The binder covers a patch of the target where two helices flank an exposed strand. One helix offers acidic side chains beside a threonine and an isoleucine. The strand, with a histidine and a leucine among its residues, has backbone groups free to pair. Where it ends, a proline leads into the second helix, whose exposed face is mostly small alanines. The patch is therefore charged on one side, greasy on the other, and open to backbone hydrogen bonding between them.

The target is a thiamine pyrophosphate-binding protein from Actinomycetes, and the sequence shown may be only one domain of it. The binder is a nanobody, numbered sequentially along the chain shown. Structures and outcomes alike were computed; nothing here was measured in an assay.

Target sequence: MSTTLTLAERLRGAGFDCALGVPDSHLTTLIDHLDQAMPVHLAPREDAAVAAAVGMSIAGGRPLLFMKNAGLFTTGDALTSLAADAAVPLALLVGWAGTGTDRLPHHTVTGERTTDFLTGLGVAWSTPDRTGDLDTWFSAHRDTGRHCALLIQPGGLH

Starting binder sequence: QVQLVESGGGLVQAGGSLRLSCAASGSDFRIFSMGWYRQAPGKERELVAAIYRGGSTDYADSVKGRFTISRDNAKNTVYLQMNSLKPEDTAVYYCNFRILEPRGGLLTMASYWGKGTPVTVSS

Co-folded model of the target and the binder:
């Protein structure tokens, strides 16, 4: 019955050393699953998490960032200045409010703003059901020097 | 070096009730969450209920309305009140504390597990 790997198990197979992010009530299940698969660190703000991930990456680590889409909007400077100047492509898991069955007009605008924001910053993005093998997907973007993000619907850890 | 001690399990007839408790030894730790998981023979461990720092709670669908998680922060103790028990609730119940430990400007999550307390619900 449960032969399908969880998202956290798939992420473990992609070679990440730890997960780093800001807690949010919408991310609780993700954090619990990540804690079962890799070390988890919490930062006080999303831009601080990005800065710490850059430092970890320079030191040879492979951190996986996590945050809600509202927090992502605060990271534009850190992603385009700090990480780009250091030539450090980063990997993100972004909780994606305003998607799924929530299709009221004002809620879908938040969903579209998330993908527009990522596209505008040159961040490659996808959803877990569209990537195939995660190691391959993340490696392709890292090898071309691009940040990349997986967008996760609330409760969608599969 | 947090140690968790569970109690309150045992054998009970369907329709009955049990109250599990789990106390953490030690002091000066910051709790992220406390919770209960269960594992039935041949199945994977699953979340039953969790309570978070701010007081919010989360329950598995199969126990909503029958189980209630609560805590006593002064005693670092989490409780699970299990009412209207069914044979399907038979499992080993594990408590879990997630503690935040300072490390280099970050908080690192450390997860601690009890040894488990068996619950058997007979028909």
């Amino acid at each position: 019955m449960s032969t399908t790997l969880t998202l956290a198990e798939r992420l473990r197979g992609a070679g990440f050393d730890c997960a780093l992010g800001v807690p949010d009530s919408h991310l609780t299940t993700l954090i619990d699953h990540l804690d079962q698969a890799m070390p988890v660190h919490l930062a006080p703000r999303e831009d601080a998490a990005v800065a710490a991930a850059v430092g970890m990456s320079i030191a040879g680590g492979r951190p996986l960032l996590f945050m809600k889409n509202a927090g992502l909007f605060t990271t534009g400077d850190a992603l385009t200045s700090l990480a780009a100047d250091a030539a450090v492509p980063l990997a993100l898991l972004v909780g994606w409010a305003g998607t799924g069955t929530d299709r009221l007009p004002h809620h879908t605008v938040t969903g579209e703003r998330t993908t527009d924001f990522l596209t505008g910053l040159g961040v490659a993005w996808s959803t877990p059901d569209r990537t195939g093998d995660l190691d391959t997907w993340f490696s392709a973007h890292r090898d071309t020097g691009r940040h990349c993000a997986l967008l996760i619907q609330p409760g969608g850890l599969h | 070096q947090v140690q968790l001690v569970e109690s309150g399990g045992g054998l009970v007839q369907a329709g009955g009730s049990l109250r599990l408790s789990c106390a953490a030894s030690g002091s000066d730790f910051r709790i992220f969450s406390m919770g209960w998981y269960r594992q039935a023979p041949g199945k994977e461990r699953e979340l039953v209920a969790a309570i978070y720092r701010g007081g919010s709670t989360d329950y598995a669908d199969s126990v909503k309305g029958r189980f209630t998680i609560s805590r006593d922060n002064a005693k670092n103790t989490v409780y699970l009140q299990m009412n209207s028990l069914k044979p399907e609730d038979t499992a080993v119940y594990y408590c879990n504390f997630r503690i935040l430990e300072p490390r280099g400007g970050l908080l690192t999550m450390a997860s601690y597990w009890g040894k488990g307390t068996p619950v058997t619900v007979s028909s």

In the starting model, the binder's third loop (CDR3) did most of the work. Its R98 formed a salt bridge with target D32 and D35. L100 rested on target L42, and L106 on target L20, H41 and A43. The backbones of L107 and M109 hydrogen-bonded to those of target L42 and V40, while T108 hydrogen-bonded to target H41. From CDR2, Y52 sat against target T28. This starting binder was the first template; each candidate was compared with the template of its moment.

## Candidate 1: F32L and T108Q

F32L replaced an aromatic ring in CDR1 with a smaller, branched side chain. F32 had no lasting contact with the target in this model. T108Q, in CDR3, lengthened a polar side chain that hydrogen-bonded to target H41 and rested against it.

With F32L and T108Q, the binder was predicted to bind the target far less tightly, and the template was kept. Neither new residue could be placed reliably, so there are no new contacts to interpret. Loss of the ring at 32 may have contributed, but the pair cannot be separated.

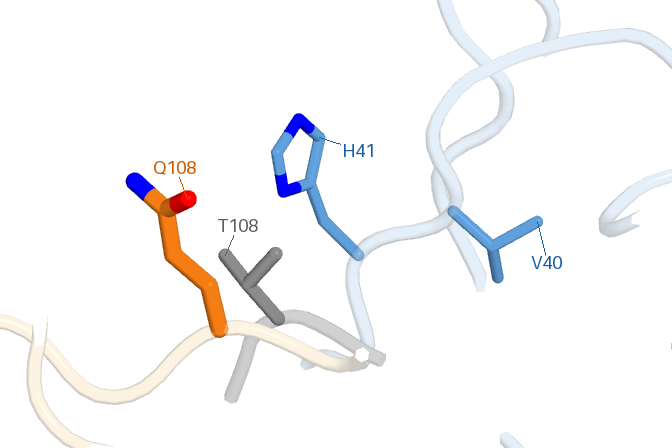
T108Q laid onto the earlier design's pose, with the old side chain gray, the new one orange, and target V40 and H41 blue. These views use one predicted model apiece and draw its polar contacts as dashes; only those that persist from model to model count as bonds in the text.

## Candidate 2: D58N and S111D

D58N removed a negative charge from CDR2, where D58 only grazed target T29. S111D added one near the end of CDR3, where S111 lay at the fringe of target D35.

My guess is that D58N and S111D together weaken binding severely; the template did not change. The model gave no dependable position for either new side chain. One plausible factor is repulsion between D111 and the like-charged target D35, though D58N may share the blame.

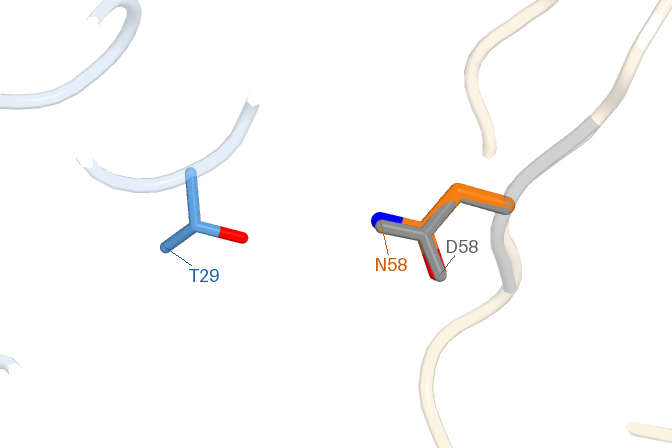
D58N laid onto the earlier design's pose, near target T29.

## Candidate 3: G105Y and L107Q

Both mutations lay in CDR3. G105, with no side chain to offer, came only marginally near target P44. L107 held target L42 through a hydrogen bond between backbones, which L107Q left available while exchanging a greasy side chain for a polar one.

The predicted effect of G105Y and L107Q on binding is positive, and this candidate became the template. Y105 settled against target P44, A48 and A52, and its side chain hydrogen-bonded to the backbone of A48. Q107 kept the backbone bond to L42. The large aromatic side chain probably helped by filling space that glycine left empty, although the share due to L107Q is unknown.

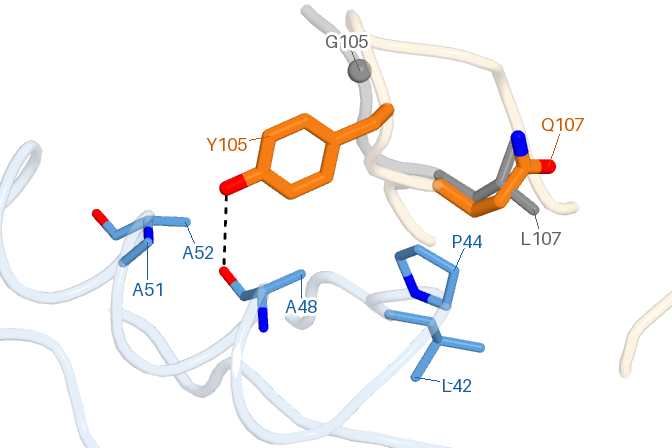
G105Y and L107Q beside target L42, P44, A48, A51 and A52.

## Candidate 4: F32V and S111R

In the new template, F32 lay against target I31 and L42, and S111 hydrogen-bonded to target D35. F32V cut the ring down to a small aliphatic group, while S111R introduced a long, positively charged side chain.

The effect of F32V and S111R on binding was detrimental by prediction, so the template stood. R111 did form a salt bridge with D35, but V32 kept no lasting contact, and binder Y52 lost its place against target T28. The likeliest reason is that valine was too small to replace the ring, a cost the new salt bridge did not cover.

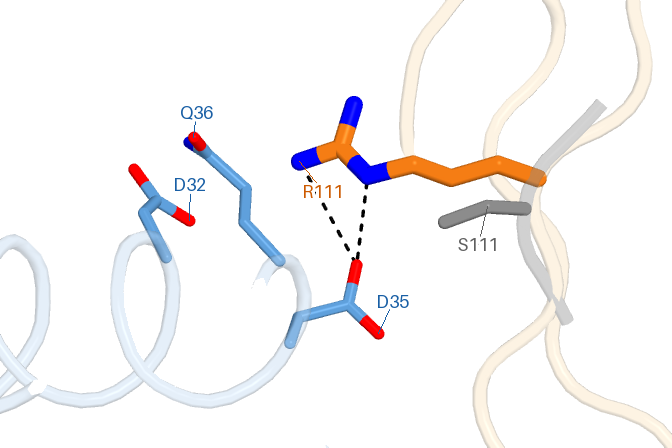
S111R beside target D32, D35 and Q36.

## Candidate 5: Q107E

This single mutation put a negative charge where a neutral amide had been. Q107 met the target through its backbone, hydrogen-bonded to the backbone of L42.

Were the binder to take on Q107E, the expected result would be an improvement in binding; E107 was carried forward into the template. The backbone bond to L42 was unchanged and no new contact appeared. The contacts therefore do not explain the gain.

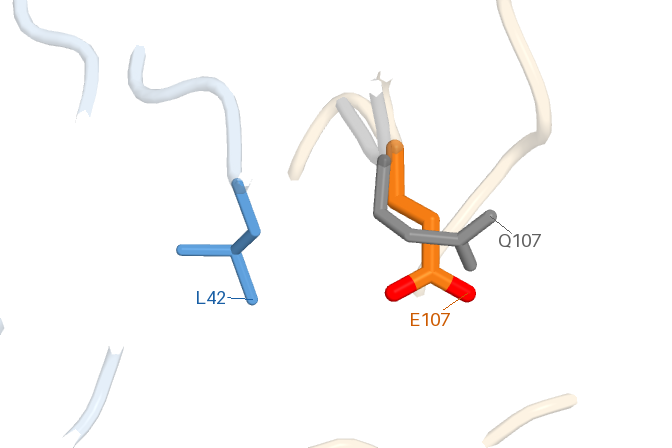
Q107E beside target L42.

## Candidate 6: M109A

M109 reached into the middle of the site, touching target I31, D35, V40 and L42, while its backbone hydrogen-bonded to that of V40. M109A left the backbone in place but removed nearly all of the side chain.

With M109A, the binder appeared in the model to bind the target far less tightly, and M109 was retained. A109 had no reliable position at the interface. The probable reason is the loss of hydrophobic bulk, since alanine is too short to fill methionine's space.

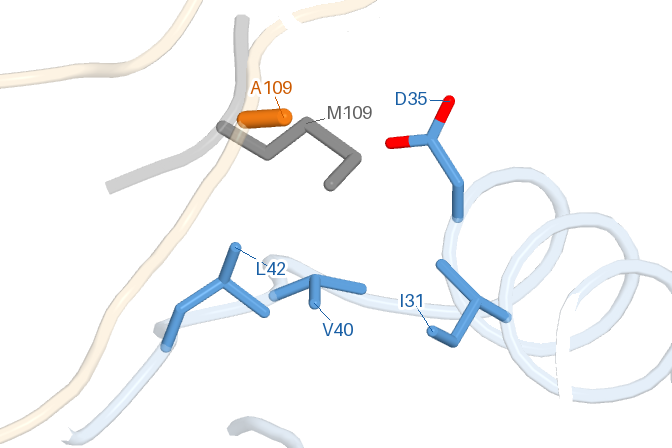
M109A laid onto the earlier design's pose, among target I31, D35, V40 and L42.

## Candidate 7: Y105M and E107S

Y105 rested on target P44, A48 and A52 and hydrogen-bonded through its side chain to the backbone of A48. Y105M substituted a flexible, greasy chain. E107S shortened the neighboring acidic residue, whose backbone was bonded to target L42.

My guess is that Y105M and E107S together weaken binding, and the template remained in place. M105 made only slight contact with L42, P44 and A48, while S107 preserved the backbone bond. Methionine cannot supply tyrosine's hydroxyl or its ring, which may account for the loss, but E107S also removed a charge.

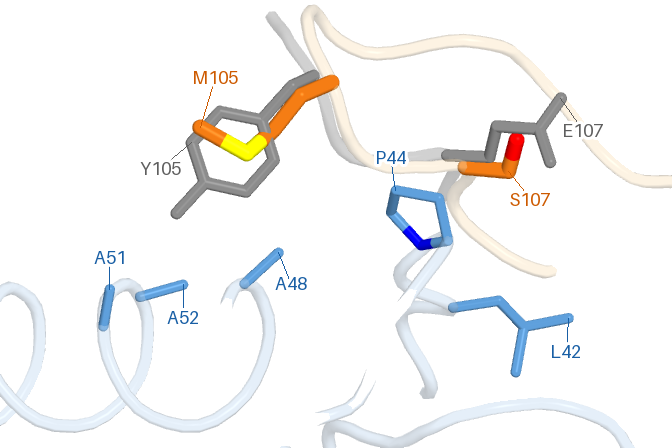
Y105M and E107S beside target L42, P44, A48, A51 and A52.

## Candidate 8: T108N

T108 both touched target H41 and hydrogen-bonded to it. T108N exchanged the hydroxyl and methyl groups of threonine for an amide, keeping the residue polar and uncharged.

The predicted effect of T108N on binding is negative, and T108 stayed in the template. N108 reproduced both contacts with H41. The only recorded loss was next door, where binder M109 no longer rested against target D35. That may have contributed, but the contacts at 108 itself offer no explanation.

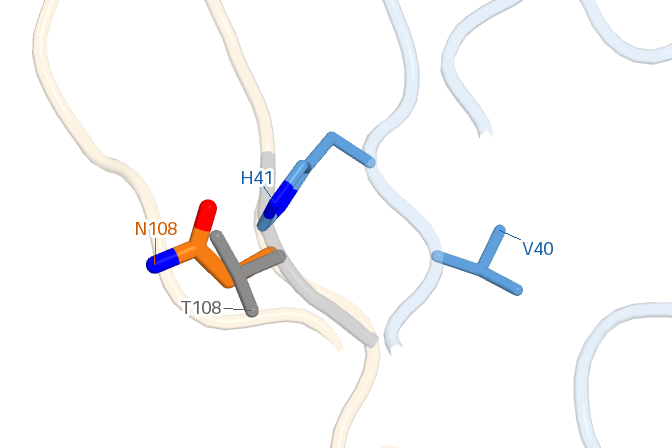
T108N beside target V40 and H41.

## Candidate 9: Y105V and E107M

Here Y105, with its contacts to target P44, A48 and A52 and its hydrogen bond to the backbone of A48, gave way to a compact valine. E107M replaced the acid with a neutral, greasy side chain at the position whose backbone held target L42.

The effect of Y105V and E107M on binding was, as modelled, detrimental, and the mutations were not kept. V105 only skirted L42 and P44, although M107 retained the backbone bond. Valine is probably too small to span the distance tyrosine covered; how much E107M mattered remains open.

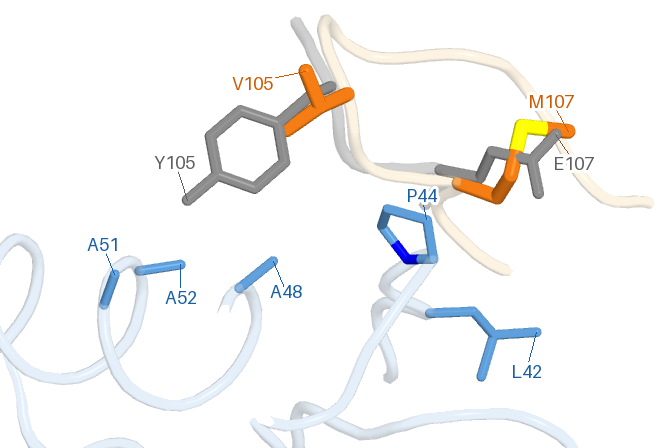
Y105V and E107M beside target L42, P44, A48, A51 and A52.

## Candidate 10: D58E and L106F

D58E lengthened an acidic side chain that lay at the margin of target T28 and T29. L106F put an aromatic ring in place of a leucine seated against target A43 and A52.

Were the binder to take on D58E and L106F, the expected result would be a large loss of binding, so the template was unchanged. F106 actually touched more of the target, adding L20 and L42, while E58 made only passing contact with T29 and H158. Elsewhere, however, binder F32 lost L42, and Y105 lost A52 and its hydrogen bond to A48. The bulkier ring may have disturbed these neighbors, though D58E cannot be excluded.

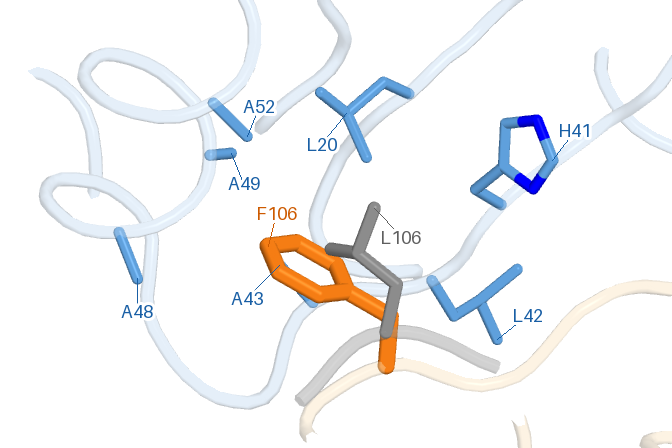
L106F among target L20, H41, L42, A43, A48, A49 and A52.

## Candidate 11: L106V

The same leucine, resting on target A43 and A52, was now changed alone. L106V kept the side chain greasy and branched but made it shorter.

With L106V, the binder was predicted to bind the target far less tightly, and L106 was kept. V106 could not be placed with any assurance. A likely reason is that the shorter side chain filled the site less well.

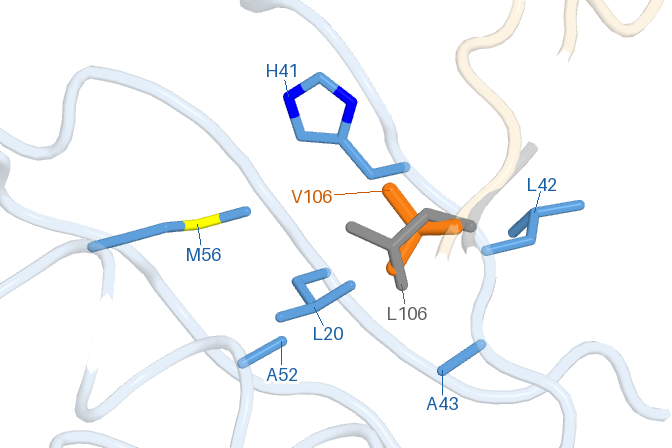
L106V among target L20, H41, L42, A43, A52 and M56.

## Candidate 12: F32Y

F32 touched target P23, I31 and L42. F32Y kept the aromatic ring and added a hydroxyl group.

My guess is that F32Y strengthens binding, and Y32 entered the template. The ring still lay against I31 and L42 but gave up P23. Meanwhile binder Y105 gained a side-chain hydrogen bond to the backbone of target A52. That extra bond may have helped, since Y32 made no new contact of its own.

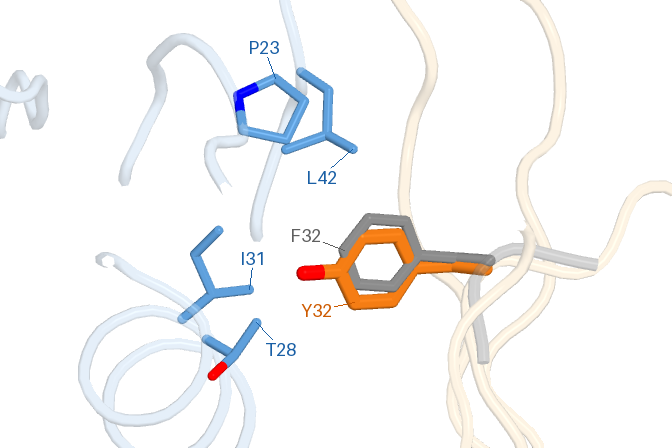
F32Y beside target P23, T28, I31 and L42.

## Candidate 13: D28T and R98K

D28, in CDR1, had no lasting contact with the target. R98 lay against target D32 and D35 and formed a salt bridge with them. D28T removed a negative charge, while R98K retained the positive charge on a different side chain.

The predicted effect of D28T and R98K on binding is negative, leaving the template as before. K98 kept the salt bridge, and T28 touched nothing steadily. Binder Y105 lost target P44, and M109 lost L42. These distant losses fit a weaker interface, but nothing at either mutated position shows what caused them.

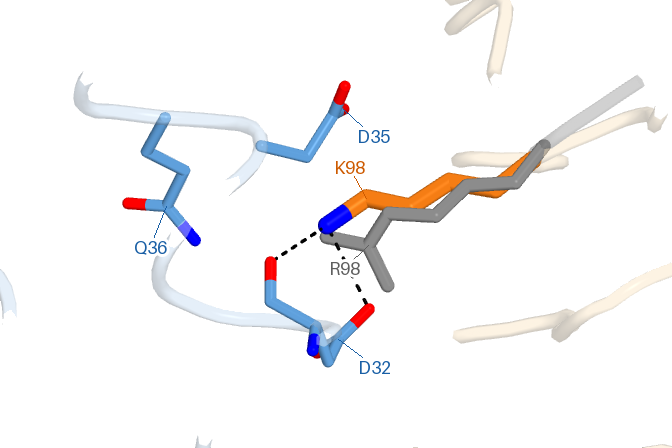
R98K beside target D32, D35 and Q36.

## Candidate 14: T108K and A110I

T108K replaced the residue that touched and hydrogen-bonded to target H41 with a long, positively charged one. A110I enlarged a greasy side chain that had no lasting contact with the target.

The effect of T108K and A110I on binding was favorable by prediction, and both mutations joined the template. K108 still rested on H41 but lost the hydrogen bond, and I110 remained clear of the target. A close approach between two like charges, binder E44 and target E9, also disappeared. That relief may have helped, but the direct contacts do not account for the gain, and the two mutations were not separated.

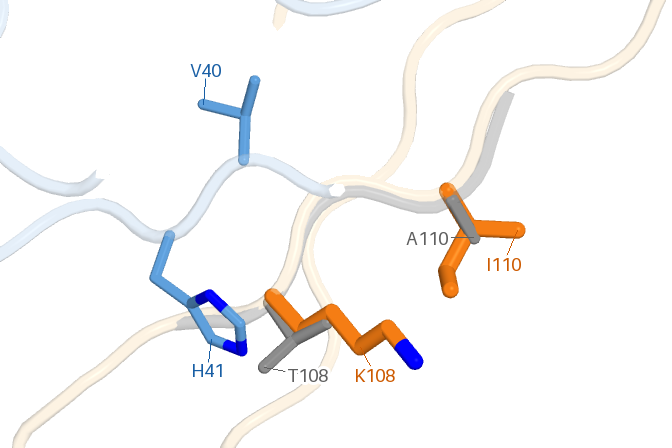
T108K and A110I, with target V40 and H41.

## Candidate 15: Y32R

Y32 held its aromatic ring against target I31 and L42. Y32R substituted a long, positively charged side chain without a ring.

Were the binder to take on Y32R, the expected result would be a large loss of binding, and Y32 stayed. R32 only brushed P23, I31 and L42. A charged, nonaromatic side chain is probably a poor match for this largely greasy patch.

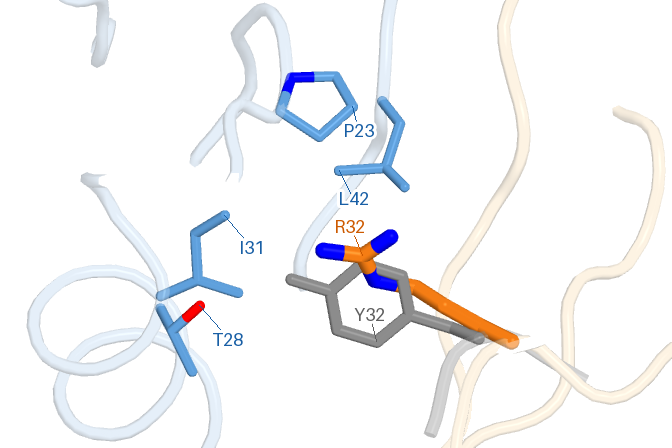
Y32R beside target P23, T28, I31 and L42.

## The final design

The best design overall was the template set by candidate 14. Relative to the start, it carried F32Y, G105Y, L107E, T108K and A110I, and it was predicted to bind far better.

Final binder sequence: QVQLVESGGGLVQAGGSLRLSCAASGSDFRIYSMGWYRQAPGKERELVAAIYRGGSTDYADSVKGRFTISRDNAKNTVYLQMNSLKPEDTAVYYCNFRILEPRGYLEKMISYWGKGTPVTVSS

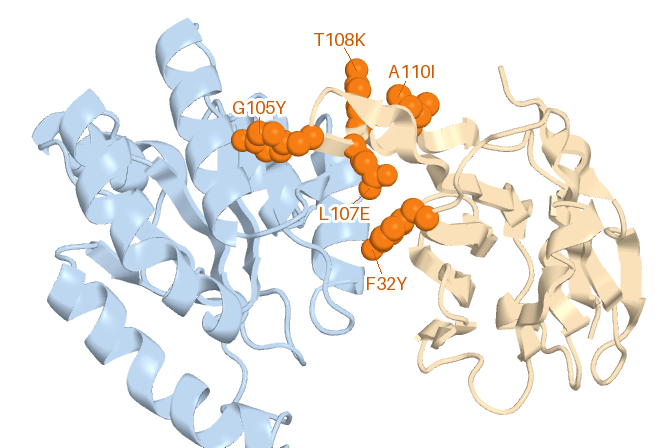
The whole final complex, with the target pale blue, the binder pale orange, and the side chains that differ from the start shown as orange spheres.

## What this target wants from a binder

The predictions favor a binder that meets the target's strand with the backbone of CDR3 and fills the flanking surfaces with well-fitted side chains. Residues 107 and 109 supply the backbone bonds to target L42 and V40. At 109, methionine's bulk appears important, because alanine alone was strongly disfavored. At 107, glutamate was preferred to glutamine, for reasons the contacts do not reveal.

Position 32 favors an aromatic ring against target I31 and L42, with tyrosine ahead of phenylalanine. Arginine alone fared badly there, and leucine and valine did so in company with other mutations. Position 105 appears to suit tyrosine, which combines a ring with hydrogen bonding to the alanine helix; methionine and valine fared worse, though always alongside a change at 107. Position 106 favors leucine. Valine alone was a poor substitute, and phenylalanine failed to help when paired with D58E.

At 98, a positive charge suits target D32 and D35. Arginine is the safer choice, although lysine was tried only with D28T. At 108, asparagine was disfavored despite keeping threonine's contacts, while lysine was favored only in combination with A110I. Aspartate at 58 and serine at 111 are best left alone on present evidence, since every change there came in an unfavorable pair. The broader caution is that an added contact or salt bridge is no gain by itself if it comes with losses elsewhere in the interface.